# Editing an antibody Fv against an HMA domain

The starting design was an antibody Fv set against the helix of an HMA domain-containing protein, reaching onto the neighboring loops and strands. All structures and binding outcomes here were predicted by a computational model, and none was measured experimentally.

Target: MQNTLNLSVTGMHCGSCVRRVTTALEAVPGVQVQSVEVGLAHVAFDPDKATPQEIAASINRIGFQASIQ

Starting design: VH: QVQLVQSGAEVKKPGASVKLSCKASGYSFTDLFMHWVRQAPGQSLEWLGWISPSGGLAQYSQKFQDRVTITRDTSARTSYMELSSLRSGDTAVYFCARIDEDNPSGPLHYWGKGTLVTVSS VL: DIQMTQSPDSLAVSLGERATINCKSSQSLYDSNTNNYDLAWYQQKPGQPPKVLIYWASNRASGVPDRFSASGSGTDFTLTISSLQAADVAVYYCHQDYSELQTFGQGTKVEIK

With each chain numbered sequentially, heavy-chain Phe33, His35 and Trp50 surrounded target Arg19, which formed a salt bridge with light-chain Asp97. Heavy-chain Ser52 and Ser54 hydrogen-bonded to target Glu26, while CDR-L1 and CDR-L3 covered the region around target Cys14.

## Light-chain Asp97 to Glu and Ser99 to Asp

In CDR-L3, Asp97 paired with target Arg19, and Ser99 grazed target Gly15. Editing both was computed to be strongly unfavorable, so the starting design remained the incumbent. No reliable pose emerged to show which edit was responsible.

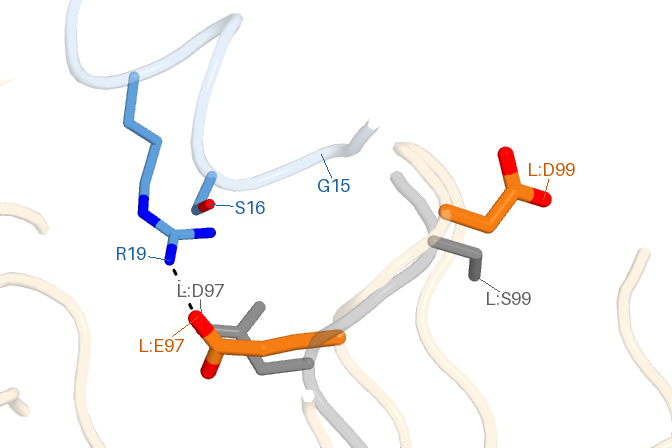
Light-chain Asp97 to Glu and Ser99 to Asp, with old side chains gray, new ones orange, and target Gly15, Ser16 and Arg19 blue. The close-ups each come from a single predicted structure, whose polar contacts are dashed; the text follows the consensus of the predictions, so the two can differ.

## Light-chain Asn33 to Arg

Asn33 in CDR-L1 hydrogen-bonded to the target's Gly11 backbone and touched its Cys17. The arginine mutant underperformed in silico. Its placement was uncertain, leaving the cause unclear.

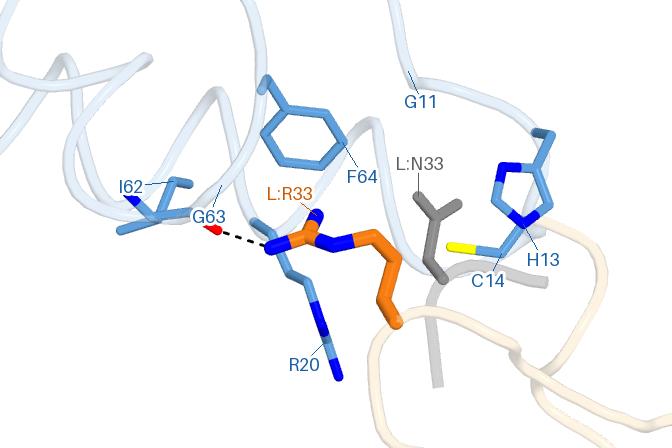
Light-chain Asn33 to Arg, with target Gly11, Cys14, Arg20 and Phe64.

## Heavy-chain Ser105 to Asp

Ser105 in CDR-H3 had no consistent target contact. Aspartate was expected to enhance affinity and was carried forward. It only brushed target Arg20, but attraction between opposite charges can act without close packing and may explain the gain.

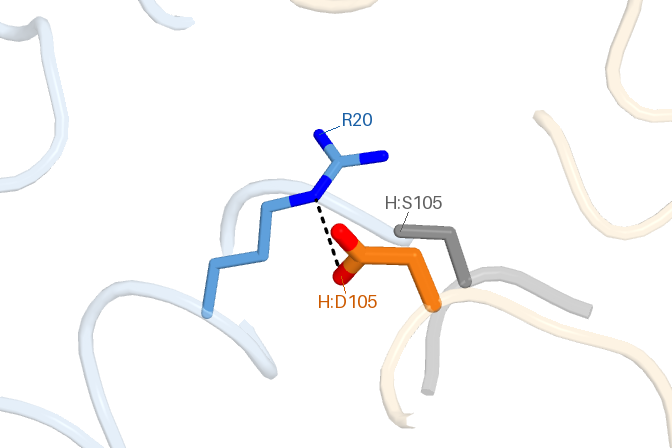
Heavy-chain Ser105 to Asp beside target Arg20.

## Heavy-chain Gly56 to Arg and Gln59 to Trp

In CDR-H2, Gly56 grazed target Glu26 and Val33, while Gln59 lacked a steady partner. This mutant outperformed the incumbent in silico and replaced it. Arg56 met target Gln32, and Trp59 lay against target Val18 and Glu37, as light-chain Glu100 left that valine. The larger side chains probably covered more surface, though neither was tested alone.

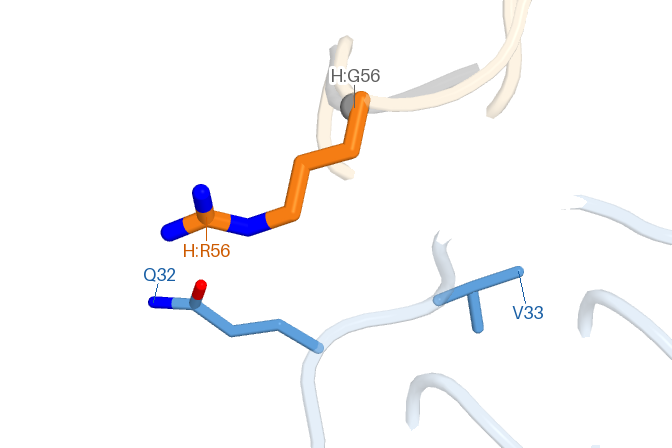
Heavy-chain Gly56 to Arg, with target Gln32 and Val33.

## Heavy-chain Trp50 to Gln and light-chain Tyr30 to Leu

Trp50 in CDR-H2 rested on target Val18 and Arg19; Tyr30 in CDR-L1 made no lasting contact. The pair of edits was computed to be unfavorable. Gln50 scarcely reached target Arg19, and heavy-chain His35 lost that arginine. New contacts formed elsewhere, but perhaps could not replace the broad indole surface against the arginine.

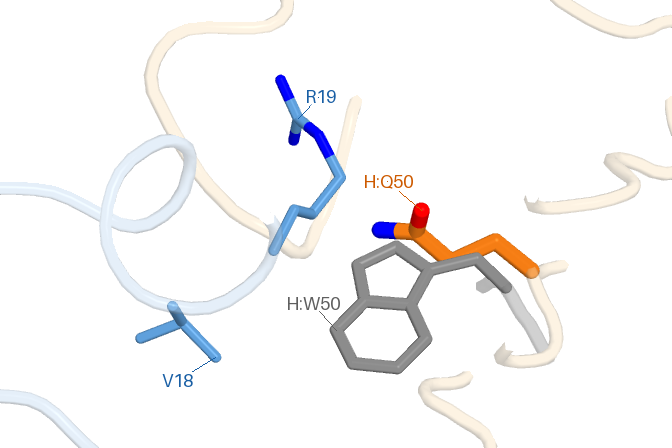
Heavy-chain Trp50 to Gln, with target Val18 and Arg19.

## Heavy-chain Ser52 to Gly and light-chain Tyr30 to His

Ser52 in CDR-H2 hydrogen-bonded to target Glu26, while light-chain Tyr30 remained unengaged. These edits were expected to reduce affinity. Neither new residue held the target, and heavy-chain Ser54 lost its packing and backbone hydrogen bond with target Glu26. Removing the serine hydroxyl plausibly loosened this polar network.

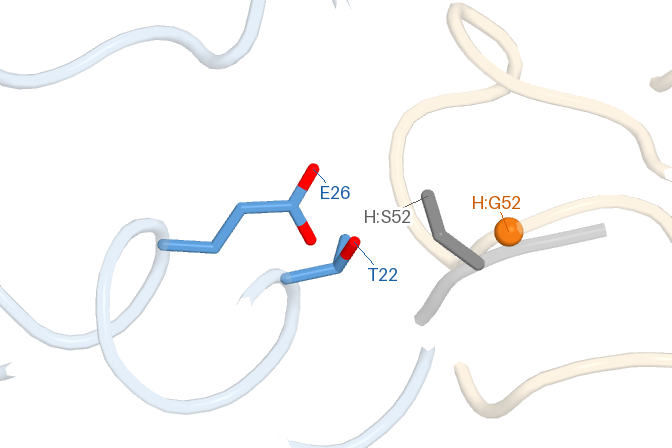
Heavy-chain Ser52 to Gly, with target Thr22 and Glu26.

## Heavy-chain Phe33 to Val, Trp50 to Arg and Leu57 to Glu

Phe33 in CDR-H1 covered target Arg19 and Thr22. In CDR-H2, Trp50 met target Val18 and Arg19, and Leu57 met target Thr22 and Val36. The mutant underperformed severely in silico and could not be placed reliably. Stripping aromatic rings from around target Arg19 while adding a positive charge nearby was a likely cause.

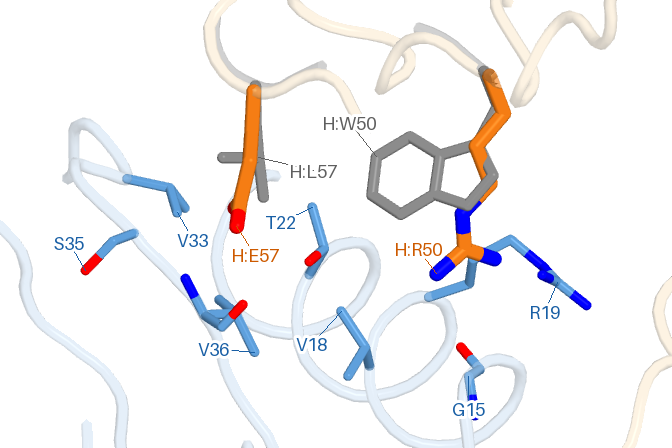
Heavy-chain Leu57 to Glu and Trp50 to Arg, overlaid on the earlier pose, with target Val18, Arg19, Thr22 and Val36.

## Heavy-chain Leu57 to Met, light-chain Asp31 to His and Ser99 to His

Heavy-chain Leu57 touched target Thr22 and Val36. Light-chain Asp31 hydrogen-bonded to target Ser16 and paired with target Arg20, while light-chain Ser99 skimmed target Gly15. A large reduction in affinity was expected. Met57 lay on target Ser35 and Val36, His31 lay on target Cys14 and Cys17, and His99 made only glancing contact. The new packing may not have repaid the lost polar bonds.

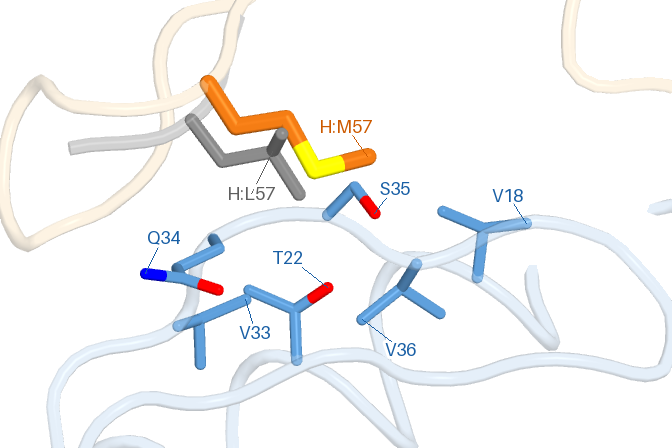
Heavy-chain Leu57 to Met, with target Thr22, Ser35 and Val36.

## Heavy-chain Leu57 to Thr, light-chain Asn33 to Arg and Tyr98 to His

Heavy-chain Leu57 still touched target Thr22 and Val36, and light-chain Asn33 now met target Phe64. Tyr98 in CDR-L3 rested on target Cys14 and shared a backbone hydrogen bond with target Gly15. Together the edits were computed to be favorable, and all were kept.

Thr57 packed against target Thr22 and Val33 and hydrogen-bonded to target Glu26, as suits a side chain with both a methyl and a hydroxyl. Heavy-chain Arg56 also engaged that glutamate, while heavy-chain Ser54 partly withdrew. His98 bonded to the target's His13 backbone, and Arg33 lay on target Cys17 and Phe64, near the like charge of target Arg20. Since this arginine edit had underperformed alone, the other edits may have outweighed its cost or changed its surroundings.

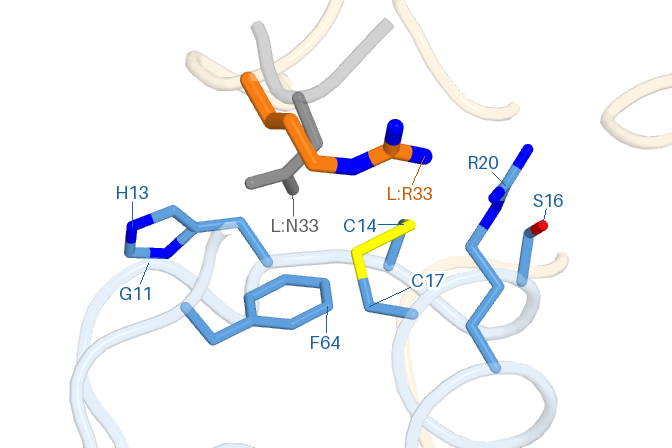
Light-chain Asn33 to Arg, with target Cys17, Arg20 and Phe64.

## Light-chain Asn59 to Thr and Leu101 to Pro

Neither Asn59 in CDR-L2 nor Leu101 in CDR-L3 steadily contacted the target. The mutant greatly underperformed in silico. The new residues stayed unengaged, but heavy-chain Asp105 lost its hold on target Ser16, and light-chain Glu100 gained a salt bridge with target Arg19. Proline restricts the backbone and may have reshaped CDR-L3.

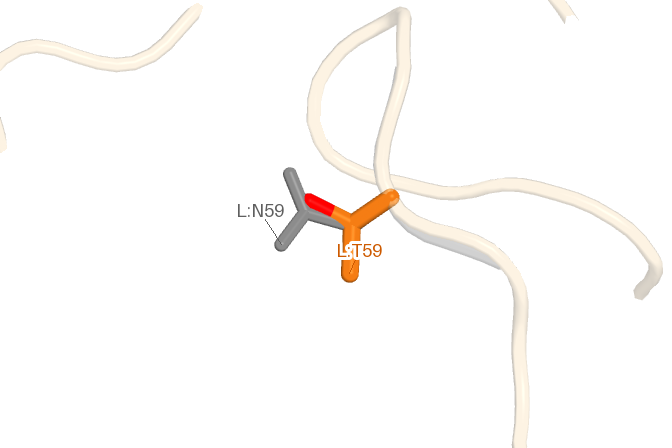
Light-chain Asn59 to Thr, with the old binder overlaid on the new pose and no target residue near enough to draw.

## Heavy-chain Pro104 to Asn and light-chain Arg33 to Leu

Pro104 in CDR-H3 brushed target Ser16, and light-chain Arg33 lay on target Cys17 and Phe64. Replacing them was expected to reduce affinity sharply. Asn104 found no steady partner, Leu33 kept only target Phe64, and heavy-chain Asp105 lost its hydrogen bond to target Ser16. A looser CDR-H3 or leucine's shorter reach could have contributed.

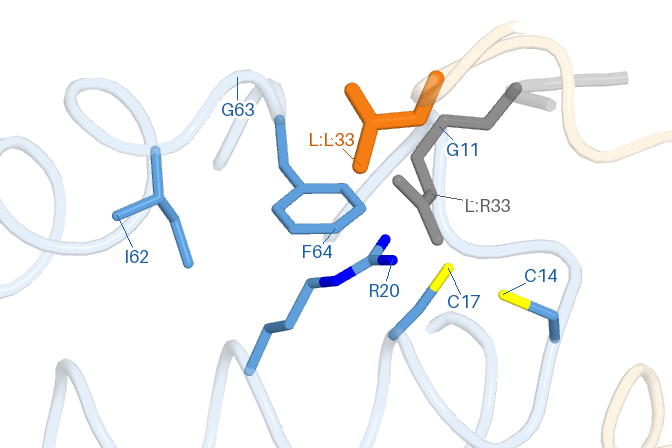
Light-chain Arg33 to Leu, with target Cys17, Arg20 and Phe64.

## Light-chain Asp31 to Phe and Asp97 to Gly

Asp31 now touched target His13 and Cys14, while Asp97 held the target's Gly15 backbone and Arg19 side chain. This mutant was computed to be highly unfavorable and gave no dependable pose. Glycine could not supply the salt bridge, and phenylalanine may have crowded the target loop.

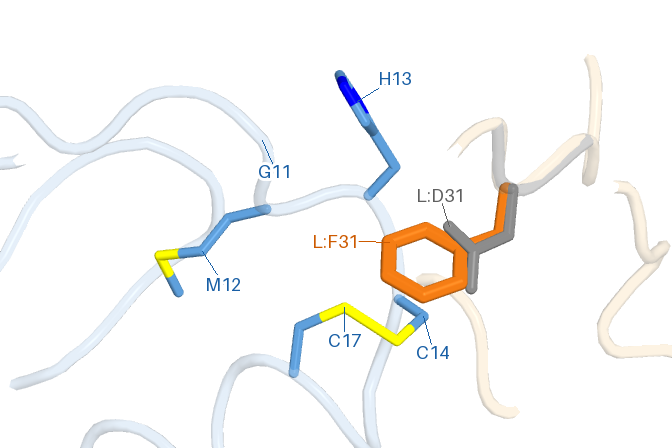
Light-chain Asp31 to Phe, overlaid on the earlier pose, with target His13, Cys14 and Cys17.

## Light-chain Asp31 to Ser and His98 to Asn

Asp31 lay against target His13 and Cys14, and His98 bonded to the target's His13 backbone. Expected to enhance affinity, these edits entered the incumbent. Asn98 preserved the hydrogen bond, and Ser31 only skimmed the loop. Light-chain Arg33 moved from target Phe64 onto target Cys14 and Arg20. Smaller polar residues perhaps let the loops settle more comfortably.

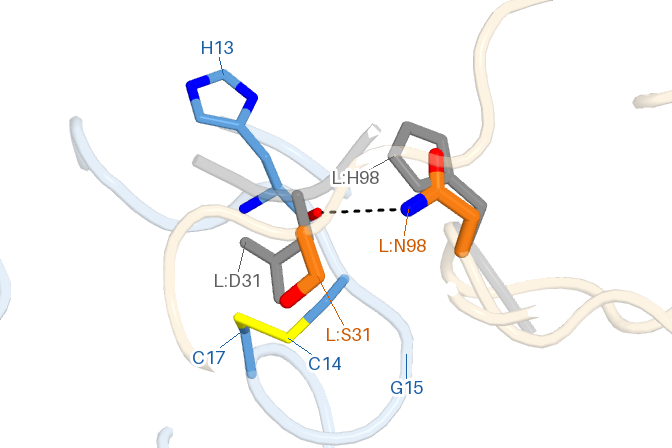
Light-chain His98 to Asn and Asp31 to Ser, with target His13, Cys14, Gly15 and Cys17.

## Light-chain Asp97 to Glu and Asn98 to Gly

Asp97 engaged target Gly15 and Arg19, and Asn98 held the target's His13 backbone. In silico, the mutant underperformed by a wide margin. Glu97 retained both the backbone bond and the salt bridge, but Gly98 lost the bond to target His13. That loss, glycine's flexibility or glutamate's extra length could have been responsible.

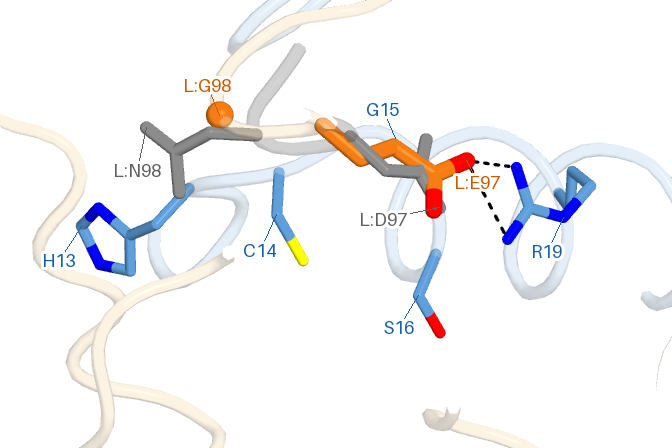
Light-chain Asp97 to Glu and Asn98 to Gly, with target His13, Gly15 and Arg19.

## Heavy-chain Thr57 to Leu and light-chain Arg33 to His

Thr57 bonded to target Glu26 and touched target Thr22 and Val33; Arg33 spanned target Cys14, Cys17 and Arg20. The edits were computed to be markedly unfavorable. Leu57 returned to target Thr22 and Val36, and His33 met target Cys14, Arg20 and Phe64. Heavy-chain positions 56 and 57 lost their hydrogen bonds to target Glu26, a likely cost even though heavy-chain Ser54 regained its backbone bond there.

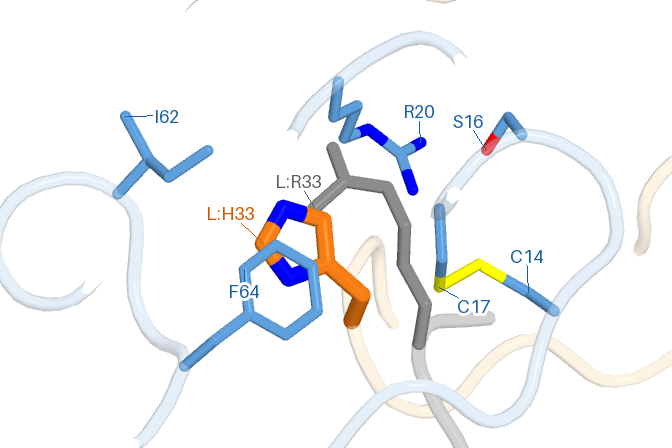
Light-chain Arg33 to His, with target Cys14, Cys17, Arg20 and Phe64.

## Heavy-chain Ser52 to His and Trp59 to Ala

Ser52 bonded to target Glu26, and Trp59 covered target Ser35 and Glu37. These edits were expected to reduce affinity greatly. His52 packed along the helix and bonded to target Thr23 in place of Glu26, while Ala59 lost the strand. Heavy-chain Arg56 gained a salt bridge to target Glu26, but heavy-chain Thr57 lost its backbone bond there. Lost aromatic coverage and a disturbed polar network were both plausible causes.

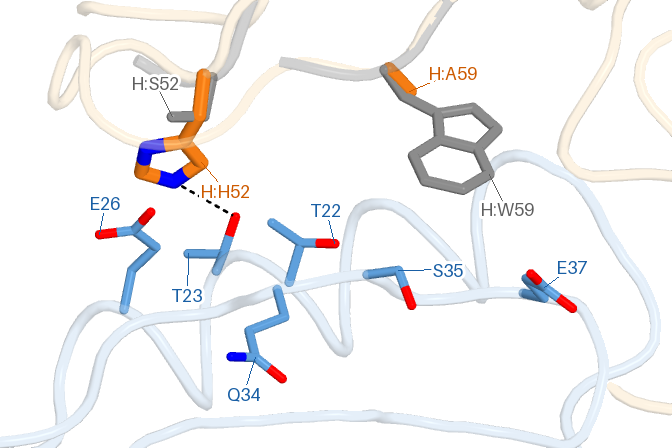
Heavy-chain Ser52 to His and Trp59 to Ala, with target Thr23, Glu26, Ser35 and Glu37.

## The final design

The best design carried heavy-chain Arg56, Thr57, Trp59 and Asp105 with light-chain Ser31, Arg33 and Asn98. It far outperformed the start in silico, and its interface was predicted with confidence.

Final design: VH: QVQLVQSGAEVKKPGASVKLSCKASGYSFTDLFMHWVRQAPGQSLEWLGWISPSGRTAWYSQKFQDRVTITRDTSARTSYMELSSLRSGDTAVYFCARIDEDNPDGPLHYWGKGTLVTVSS VL: DIQMTQSPDSLAVSLGERATINCKSSQSLYSSRTNNYDLAWYQQKPGQPPKVLIYWASNRASGVPDRFSASGSGTDFTLTISSLQAADVAVYYCHQDNSELQTFGQGTKVEIK

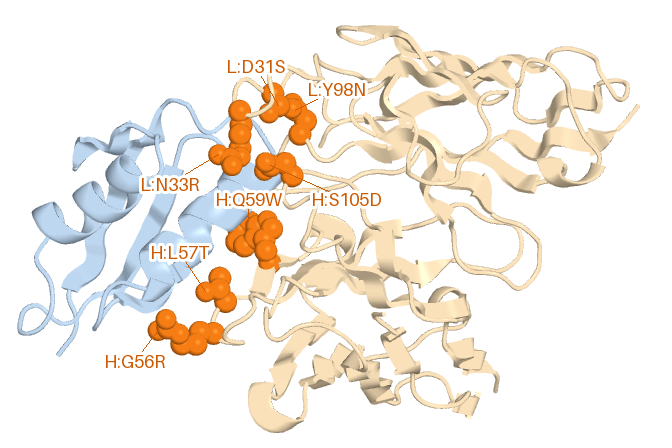
The final complex, with the target pale blue, the binder pale orange and side chains that differ from the start as orange spheres.

## What the predictions favored

At target Arg19, the predictions favored a wall of rings from heavy-chain Phe33, His35 and Trp50, with the short carboxylate of light-chain Asp97 as the countercharge. Target Glu26 suited small hydroxyl-bearing residues at heavy-chain 52, 54 and 57, with Arg56 alongside, and the strand at target Ser35 and Glu37 suited a broad aromatic at heavy-chain 59.

Heavy-chain Asp105, the only retained edit favorable in a test by itself, ended up bonded to target Ser16 and Arg20. Near target His13 and Cys14, the favored combination was compact polar residues at light-chain 31 and 98 with the long reach of light-chain Arg33, which was accepted only alongside other edits.

The predictions argued against shrinking the interface aromatics, removing hydroxyls around target Glu26, placing rings at light-chain 31, replacing light-chain Asp97, or introducing glycine or proline into CDR-L3. These warnings came from combined edits, so each position's share remained an inference.